# Designing a nanobody against a glutaredoxin domain-containing protein

The target is a glutaredoxin domain-containing protein from a Nitrospinota bacterium.

Target sequence: MEVSVQASSRKDVVDEGNVDSLLDGVADVYSTKSRKVIHLNIKKENPAREDVLALLMGRSGTLRAPVIKHRNTLIVGFDEETYAKVLQ

Starting nanobody, numbered sequentially along the chain: QVQLVESGGGLVQPGRSLRLSCAASGYSVSTFRSAWYRQAPGKQRELVASIRGDGSTEYADSVKGRFTISRDNGKNTVYLQMNSLKPEDTAVYYCNVDSRNYWGQGTQVTVSS

Predicted complex (target, then binder):
Amino acid sequence: MEVSVQASSRKDVVDEGNVDSLLDGVADVYSTKSRKVIHLNIKKENPAREDVLALLMGRSGTLRAPVIKHRNTLIVGFDEETYAKVLQ
Amino acid sequence: QVQLVESGGGLVQPGRSLRLSCAASGYSVSTFRSAWYRQAPGKQRELVASIRGDGSTEYADSVKGRFTISRDNGKNTVYLQMNSLKPEDTAVYYCNVDSRNYWGQGTQVTVSS
Repeated sequence: MEVSVQASSRKDVVDEGNVDSLLDGVADVYSTKSRKVIHLNIKKENPAREDVLALLMGRSGTLRAPVIKHRNTLIVGFDEETYAKVLQ
Repeated sequence: QVQLVESGGGLVQPGRSLRLSCAASGYSVSTFRSAWYRQAPGKQRELVASIRGDGSTEYADSVKGRFTISRDNGKNTVYLQMNSLKPEDTAVYYCNVDSRNYWGQGTQVTVSS
């Protein structure tokens, strides 16, 4: 069972100006681009905000889809193995 | 867009306390680093305290043991508790977040007998 937030509508565009509420309480981020999965542990690595946003945003400066927030984990972009591991 | 609103400054006697607040919008204080800086007349702006996403803190030597940075994630607000204030603490105090382009307007703290 997953608890998720998906932003796929033009009316619900998420960008630098409104993404921070999605990040509240997030400890882990998984970002998939071009079949490459990057895992970032925000609590251990103390990344700069710009570095986290670079994992989440596409070329247009908007949040890439699909997006799932499950507990303290945020997943951006689709990877079957990542979904299976995080959402089990 | 990020907005920071500082409050809590004032004129106090040496040895007294003040608490500064920095209410943030468009920036997650629970996730990312926040900091307090100060600037005395004729001096460069200096780091006073910072708090990182994991809760770890850093303090300037001149304030260590007297000042405490904290946050209330529910209010998205960062605080600076300033105890045992001294005349050398007189400065404008600025809230800054992990982006160097986001500063508050500053709040004046004056410690004078």

Every structure and outcome here comes from computational prediction, with nothing measured at the bench.

## The CDR1 and CDR2 loops

What happens when the binder takes G26->Y, G53->A and D54->S together? G26 grazes the target's G17, D20 and R49, while target K43 meets both D54 and, through a backbone hydrogen bond, G53. The combination is computed to be about neutral, so the starting design remains the current lead. Y26 gains a backbone hydrogen bond to target R49, but A53 and S54 only brush the target, so gains and losses may cancel.

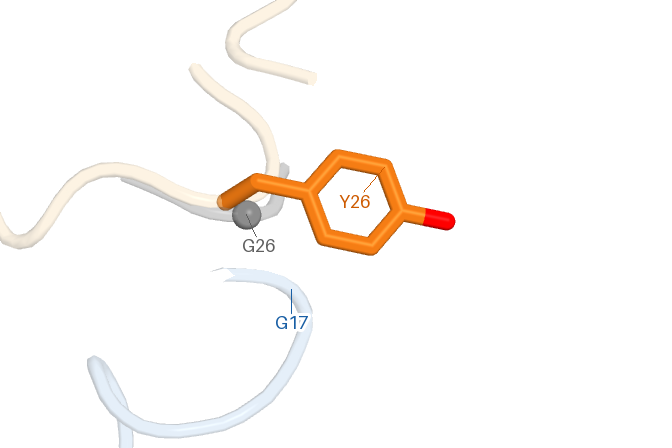
G26->Y near target G17, with the old side chain gray, the new one orange and target residues blue. These views use one predicted model apiece and draw its polar contacts as dashes; the text goes by what most predictions agree on, which may be fewer bonds.

How do F32->L and R52->P fare? Binder F32 rests against the target's L23, R49 and V52, and binder R52 against target N46. This pair is computed to be strongly unfavorable, leaving no reliable bound pose. Leucine may fill the ring's space poorly, or proline may distort CDR2.

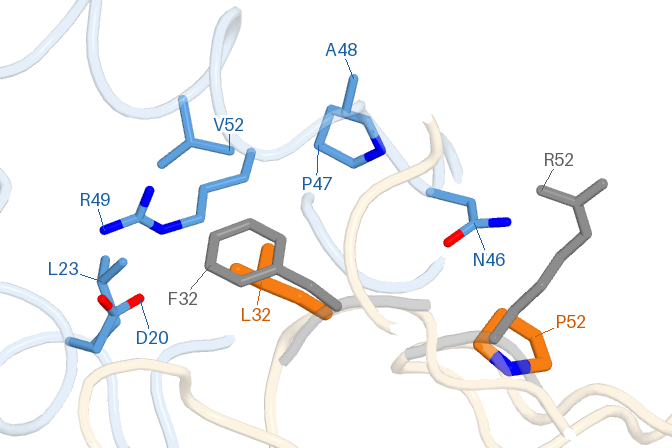
F32->L and R52->P with target L23, N46, R49 and V52.

What about rewriting CDR2 with R52->Q, G53->D and D54->S? R52 contacts target N46, and the other two engage target K43. The prediction is sharply unfavorable, and the binder cannot be placed with confidence. Since D54->S was part of the neutral first round, suspicion falls more on the other two changes.

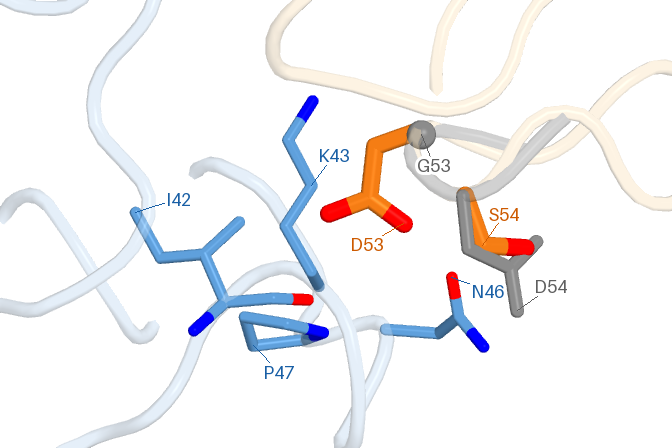
G53->D and D54->S overlaid on the earlier pose, near target I42, K43 and N46.

How does CDR1 respond to G26->T and T31->I? G26 skims target G17, D20 and R49, while T31 touches target I42 and hydrogen-bonds to the backbone of target L23. Together they are computed to be favorable, and this design becomes the current lead. T26 now sits against target G17 and I31 against target L23, although binder S28 loses its hydrogen bond to target D24. Better nonpolar packing plausibly outweighs the lost bonds, but neither change can be credited alone.

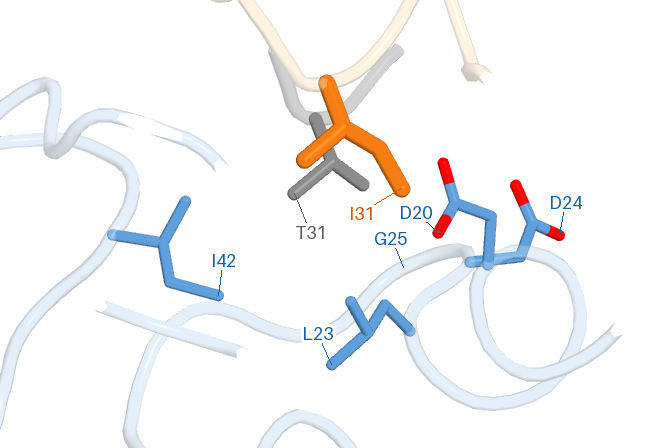
T31->I among target D20, L23, D24 and I42.

## Along the target from K43 to V52

What follows from T26->R with F32->S? T26 lies against target G17, and F32 nestles among target L23, A48, R49 and V52. The round is computed to be strongly unfavorable. There is no trustworthy pose to inspect, but small, polar serine would probably leave much of the surface under the ring uncovered.

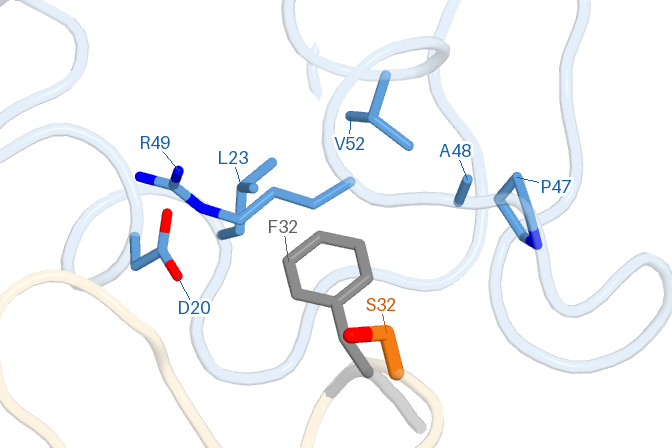
F32->S superimposed on the earlier pose, with target L23, A48, R49 and V52.

Do D54->P and R100->K make a difference? D54 lightly touches target K43 and N46, and R100, in CDR3, forms a salt bridge with target E50. They do, in a direction computed to be unfavorable. P54 settles against target N46, but K100 finds no lasting contact. The lost salt bridge is a plausible cost: lysine keeps the charge but lacks arginine's reach and hydrogen-bonding geometry.

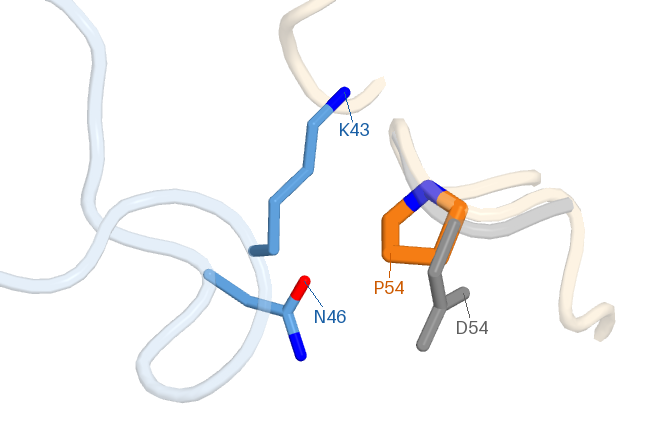
D54->P beside target K43 and N46.

What if the binder carries T26->H and F32->D? Again, the threonine contacts target G17, and the phenylalanine covers target L23, A48, R49 and V52. The computed effect is heavily unfavorable, with no dependable pose. Aspartate might seem a partner for target R49, but burying a charge beside leucine and valine is likely to be costly.

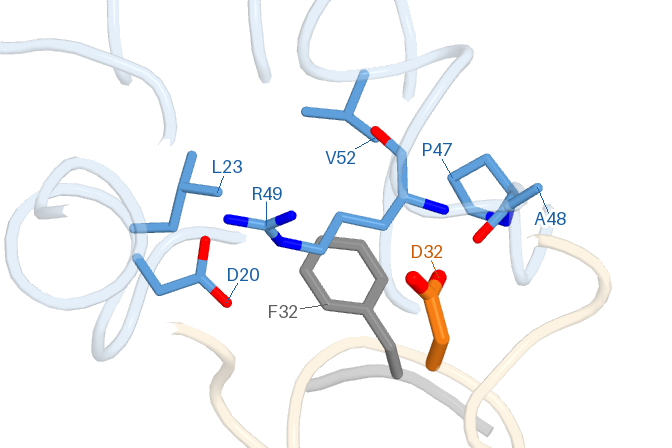
F32->D mapped onto the earlier pose, facing target L23, R49 and V52.

Where do Y27->L and D98->N take the design? Y27 leans on target R49, while D98 sits near target E50, another negative charge. The pair is computed to be strongly unfavorable, and no convincing complex emerges. Removing the charge should ease repulsion, so losing the aromatic ring against the arginine seems the likelier cause, though it is not tested alone.

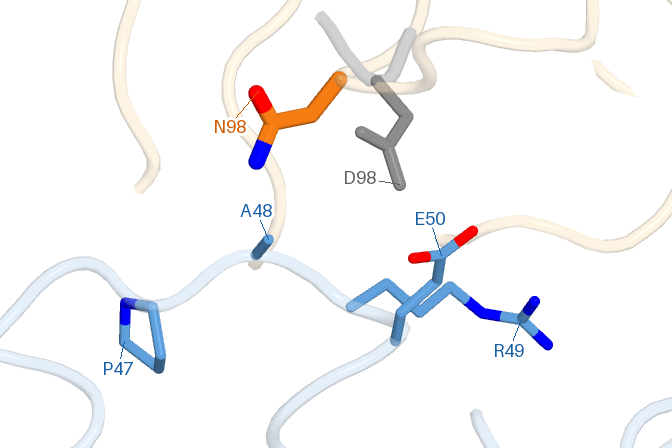
D98->N placed on the earlier pose, near target A48, R49 and E50.

## The contacts with target D20, L23 and N46

How do T26->R, I31->V and D54->N work together? In the current lead, T26 meets target G17, I31 meets target L23, and D54 grazes target K43 and N46. The trio is computed to be unfavorable. Yet R26 keeps G17 and adds a backbone hydrogen bond to target R49, V31 touches target L23 and I42, N54 hydrogen-bonds to the backbone of target K43, and binder D98 gains contact with R49. These contacts do not explain the decline.

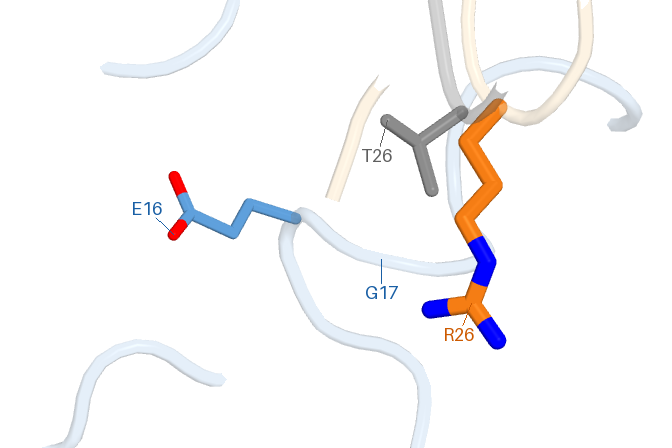
T26->R next to target E16 and G17.

What comes of S28->V, F32->Q and D54->N? S28 lies against target D20 and makes a backbone hydrogen bond to it, F32 covers the patch around target L23 and V52, and D54 brushes target K43 and N46. The result is computed to be strongly unfavorable, with the binder's placement uncertain. Glutamine may be too polar for that patch, and branched valine may fit poorly beside D20.

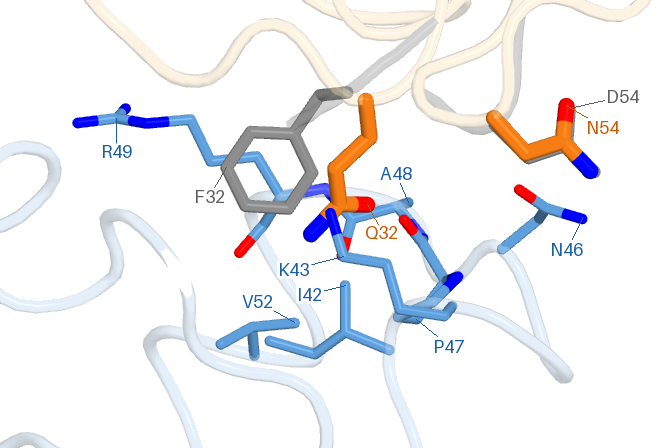
F32->Q and D54->N overlaid on the earlier pose, with target K43, N46, R49 and V52.

What does R52->L do by itself? The binder's arginine rests against target N46. This change is computed to be favorable and joins the current lead. L52 touches the same asparagine, so no new partner accounts for the gain. Perhaps leucine supplies that packing without tying down a long, flexible, charged side chain.

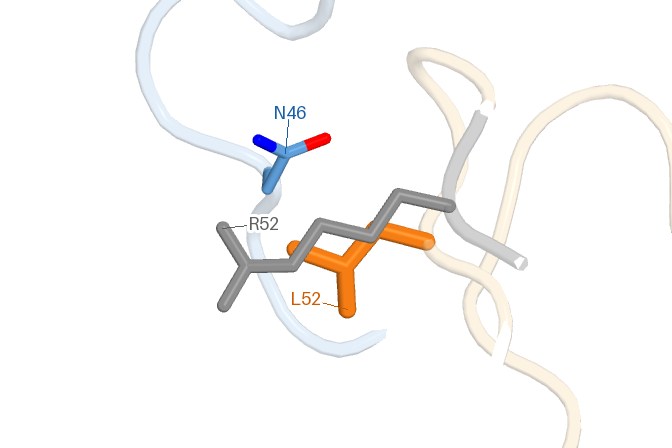
R52->L alongside target N46.

And S28->G on its own? The serine contacts target D20, hydrogen-bonding to it through its backbone. Removing this small side chain is computed to be strongly unfavorable, and the predicted pose becomes unreliable. Glycine could in principle make the same backbone bond, which suggests that serine's packing, or its restraint on the loop's shape, matters.

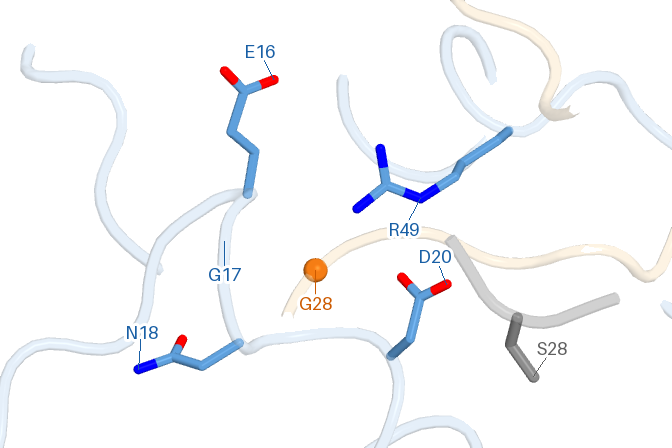
S28->G set on the earlier pose, near target G17, N18 and D20.

## Across the three binder loops

How does the binder take F32->M, D54->S and S99->W? F32 still covers target L23, A48, R49 and V52, D54 now hydrogen-bonds to target N46, and S99 just reaches target E50. The set is computed to be strongly unfavorable and yields no credible pose. Methionine is hydrophobic but lacks a flat, rigid ring. Disrupted bonds to N46 or tryptophan's bulk could also contribute.

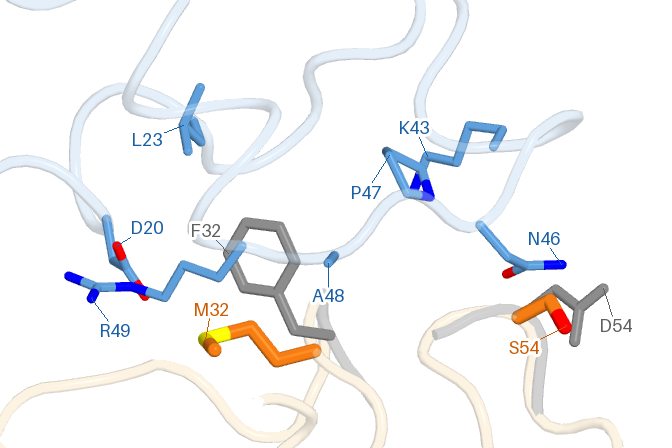
F32->M and D54->S superimposed on the earlier pose, with target L23, N46 and R49.

What is the effect of S28->D, I31->S and D98->K? S28 engages target D20, I31 presses on target L23, and D98 skims target A48 and R49. This round is computed to be heavily unfavorable, leaving the binding arrangement unresolved. D28 would put one negative charge beside another, and S31 would give up hydrophobic contact, either of which could hurt.

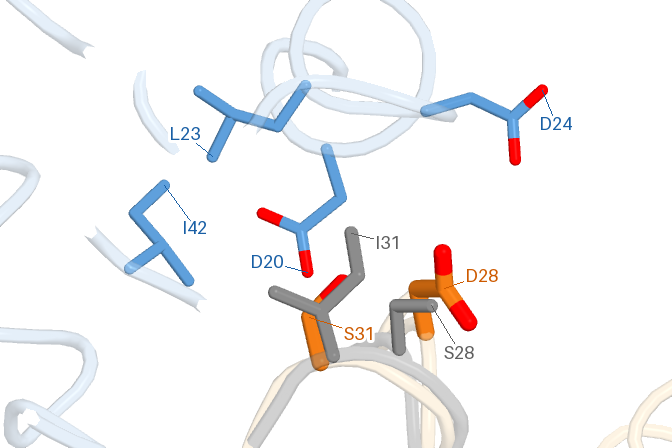
I31->S and S28->D mapped onto the earlier pose, beside target D20, L23 and D24.

What do S34->T, G53->N and D98->E bring? S34 has no persistent target contact, G53 now only grazes target N46, and D98 lightly touches target A48 and R49. The three are computed to be favorable, and all enter the current lead.

N53 hydrogen-bonds to the backbones of target I42 and P47, sits against I42 and N46, and bonds to N46 through its own backbone. Elsewhere, binder S28 adds a hydrogen bond to target D20, binder I31 reaches D20 too, and binder R33 bonds to the backbone of N46. In exchange, binder F32 loses target A48 and binder D54 loses its bonds to N46. With T34 and E98 making no steady contact, N53 is the most visible explanation, though indirect help from either cannot be excluded.

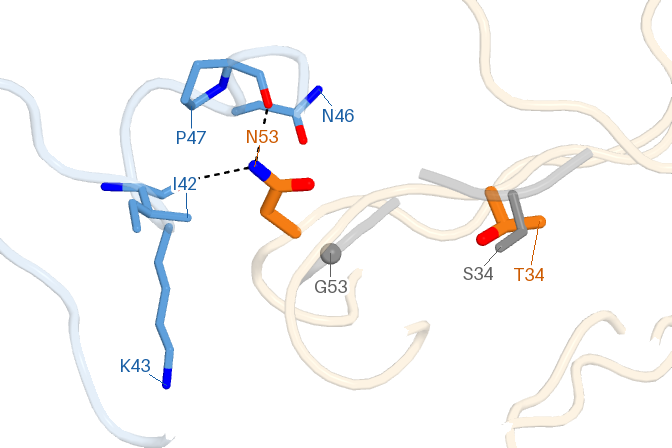
G53->N and S34->T with target I42, K43, N46 and P47.

How about L52->I, N53->W and S99->Y? L52 touches target N46, N53 bonds with target I42, N46 and P47, and S99 brushes target A48 and E50. The combination is computed to be strongly unfavorable, without a reliable pose. Tryptophan probably cannot reproduce asparagine's compact bonding, though the other changes may share the blame.

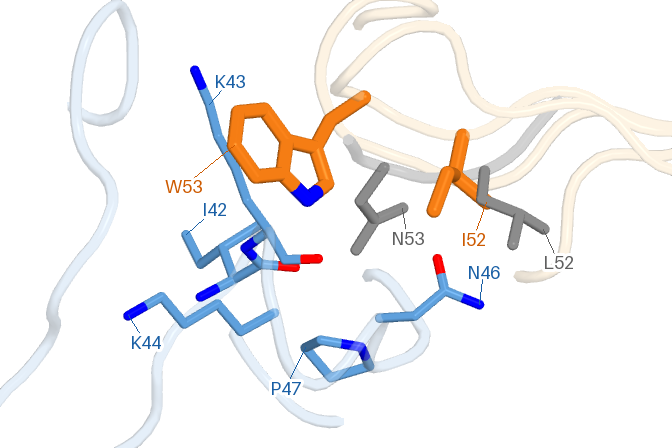
N53->W and L52->I overlaid on the earlier pose, near target I42, N46 and P47.

## What the target wants from a binder

The best design carries G26->T, T31->I, S34->T, R52->L, G53->N and D98->E. It is computed to be far more favorable than the start, with a confidently predicted interface.

Its sequence: QVQLVESGGGLVQPGRSLRLSCAASTYSVSIFRTAWYRQAPGKQRELVASILNDGSTEYADSVKGRFTISRDNGKNTVYLQMNSLKPEDTAVYYCNVESRNYWGQGTQVTVSS

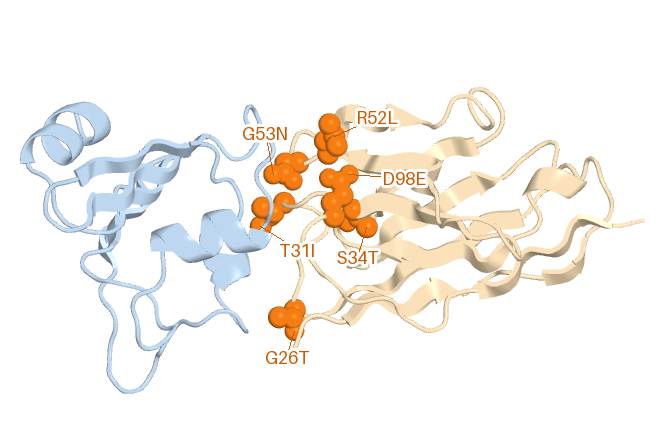
The whole final complex, with the target pale blue, the binder pale orange and side chains that differ from the start as orange spheres.

In CDR1, the predictions favor aromatic and hydrophobic side chains: F32 over target L23, R49 and V52, Y27 against R49, and I31 against L23. Beside them, they favor small polar residues, with S28 bonding to target D20 and T26 touching target G17. In CDR2, they favor leucine at 52 against target N46 and a compact amide at 53 that bonds to the target's loop backbone. Binder R33 and D54 add contacts at target N46 and K43, respectively.

The predictions argue against glycine at binder position 28, and more tentatively against valine or aspartate there, an acidic or bulky residue at 53, and loss of the ring at 27 or 32. Every round that replaces F32 is computed to be strongly unfavorable, although each includes other changes. Only the preferences for serine over glycine at 28 and leucine over arginine at 52 rest on single changes.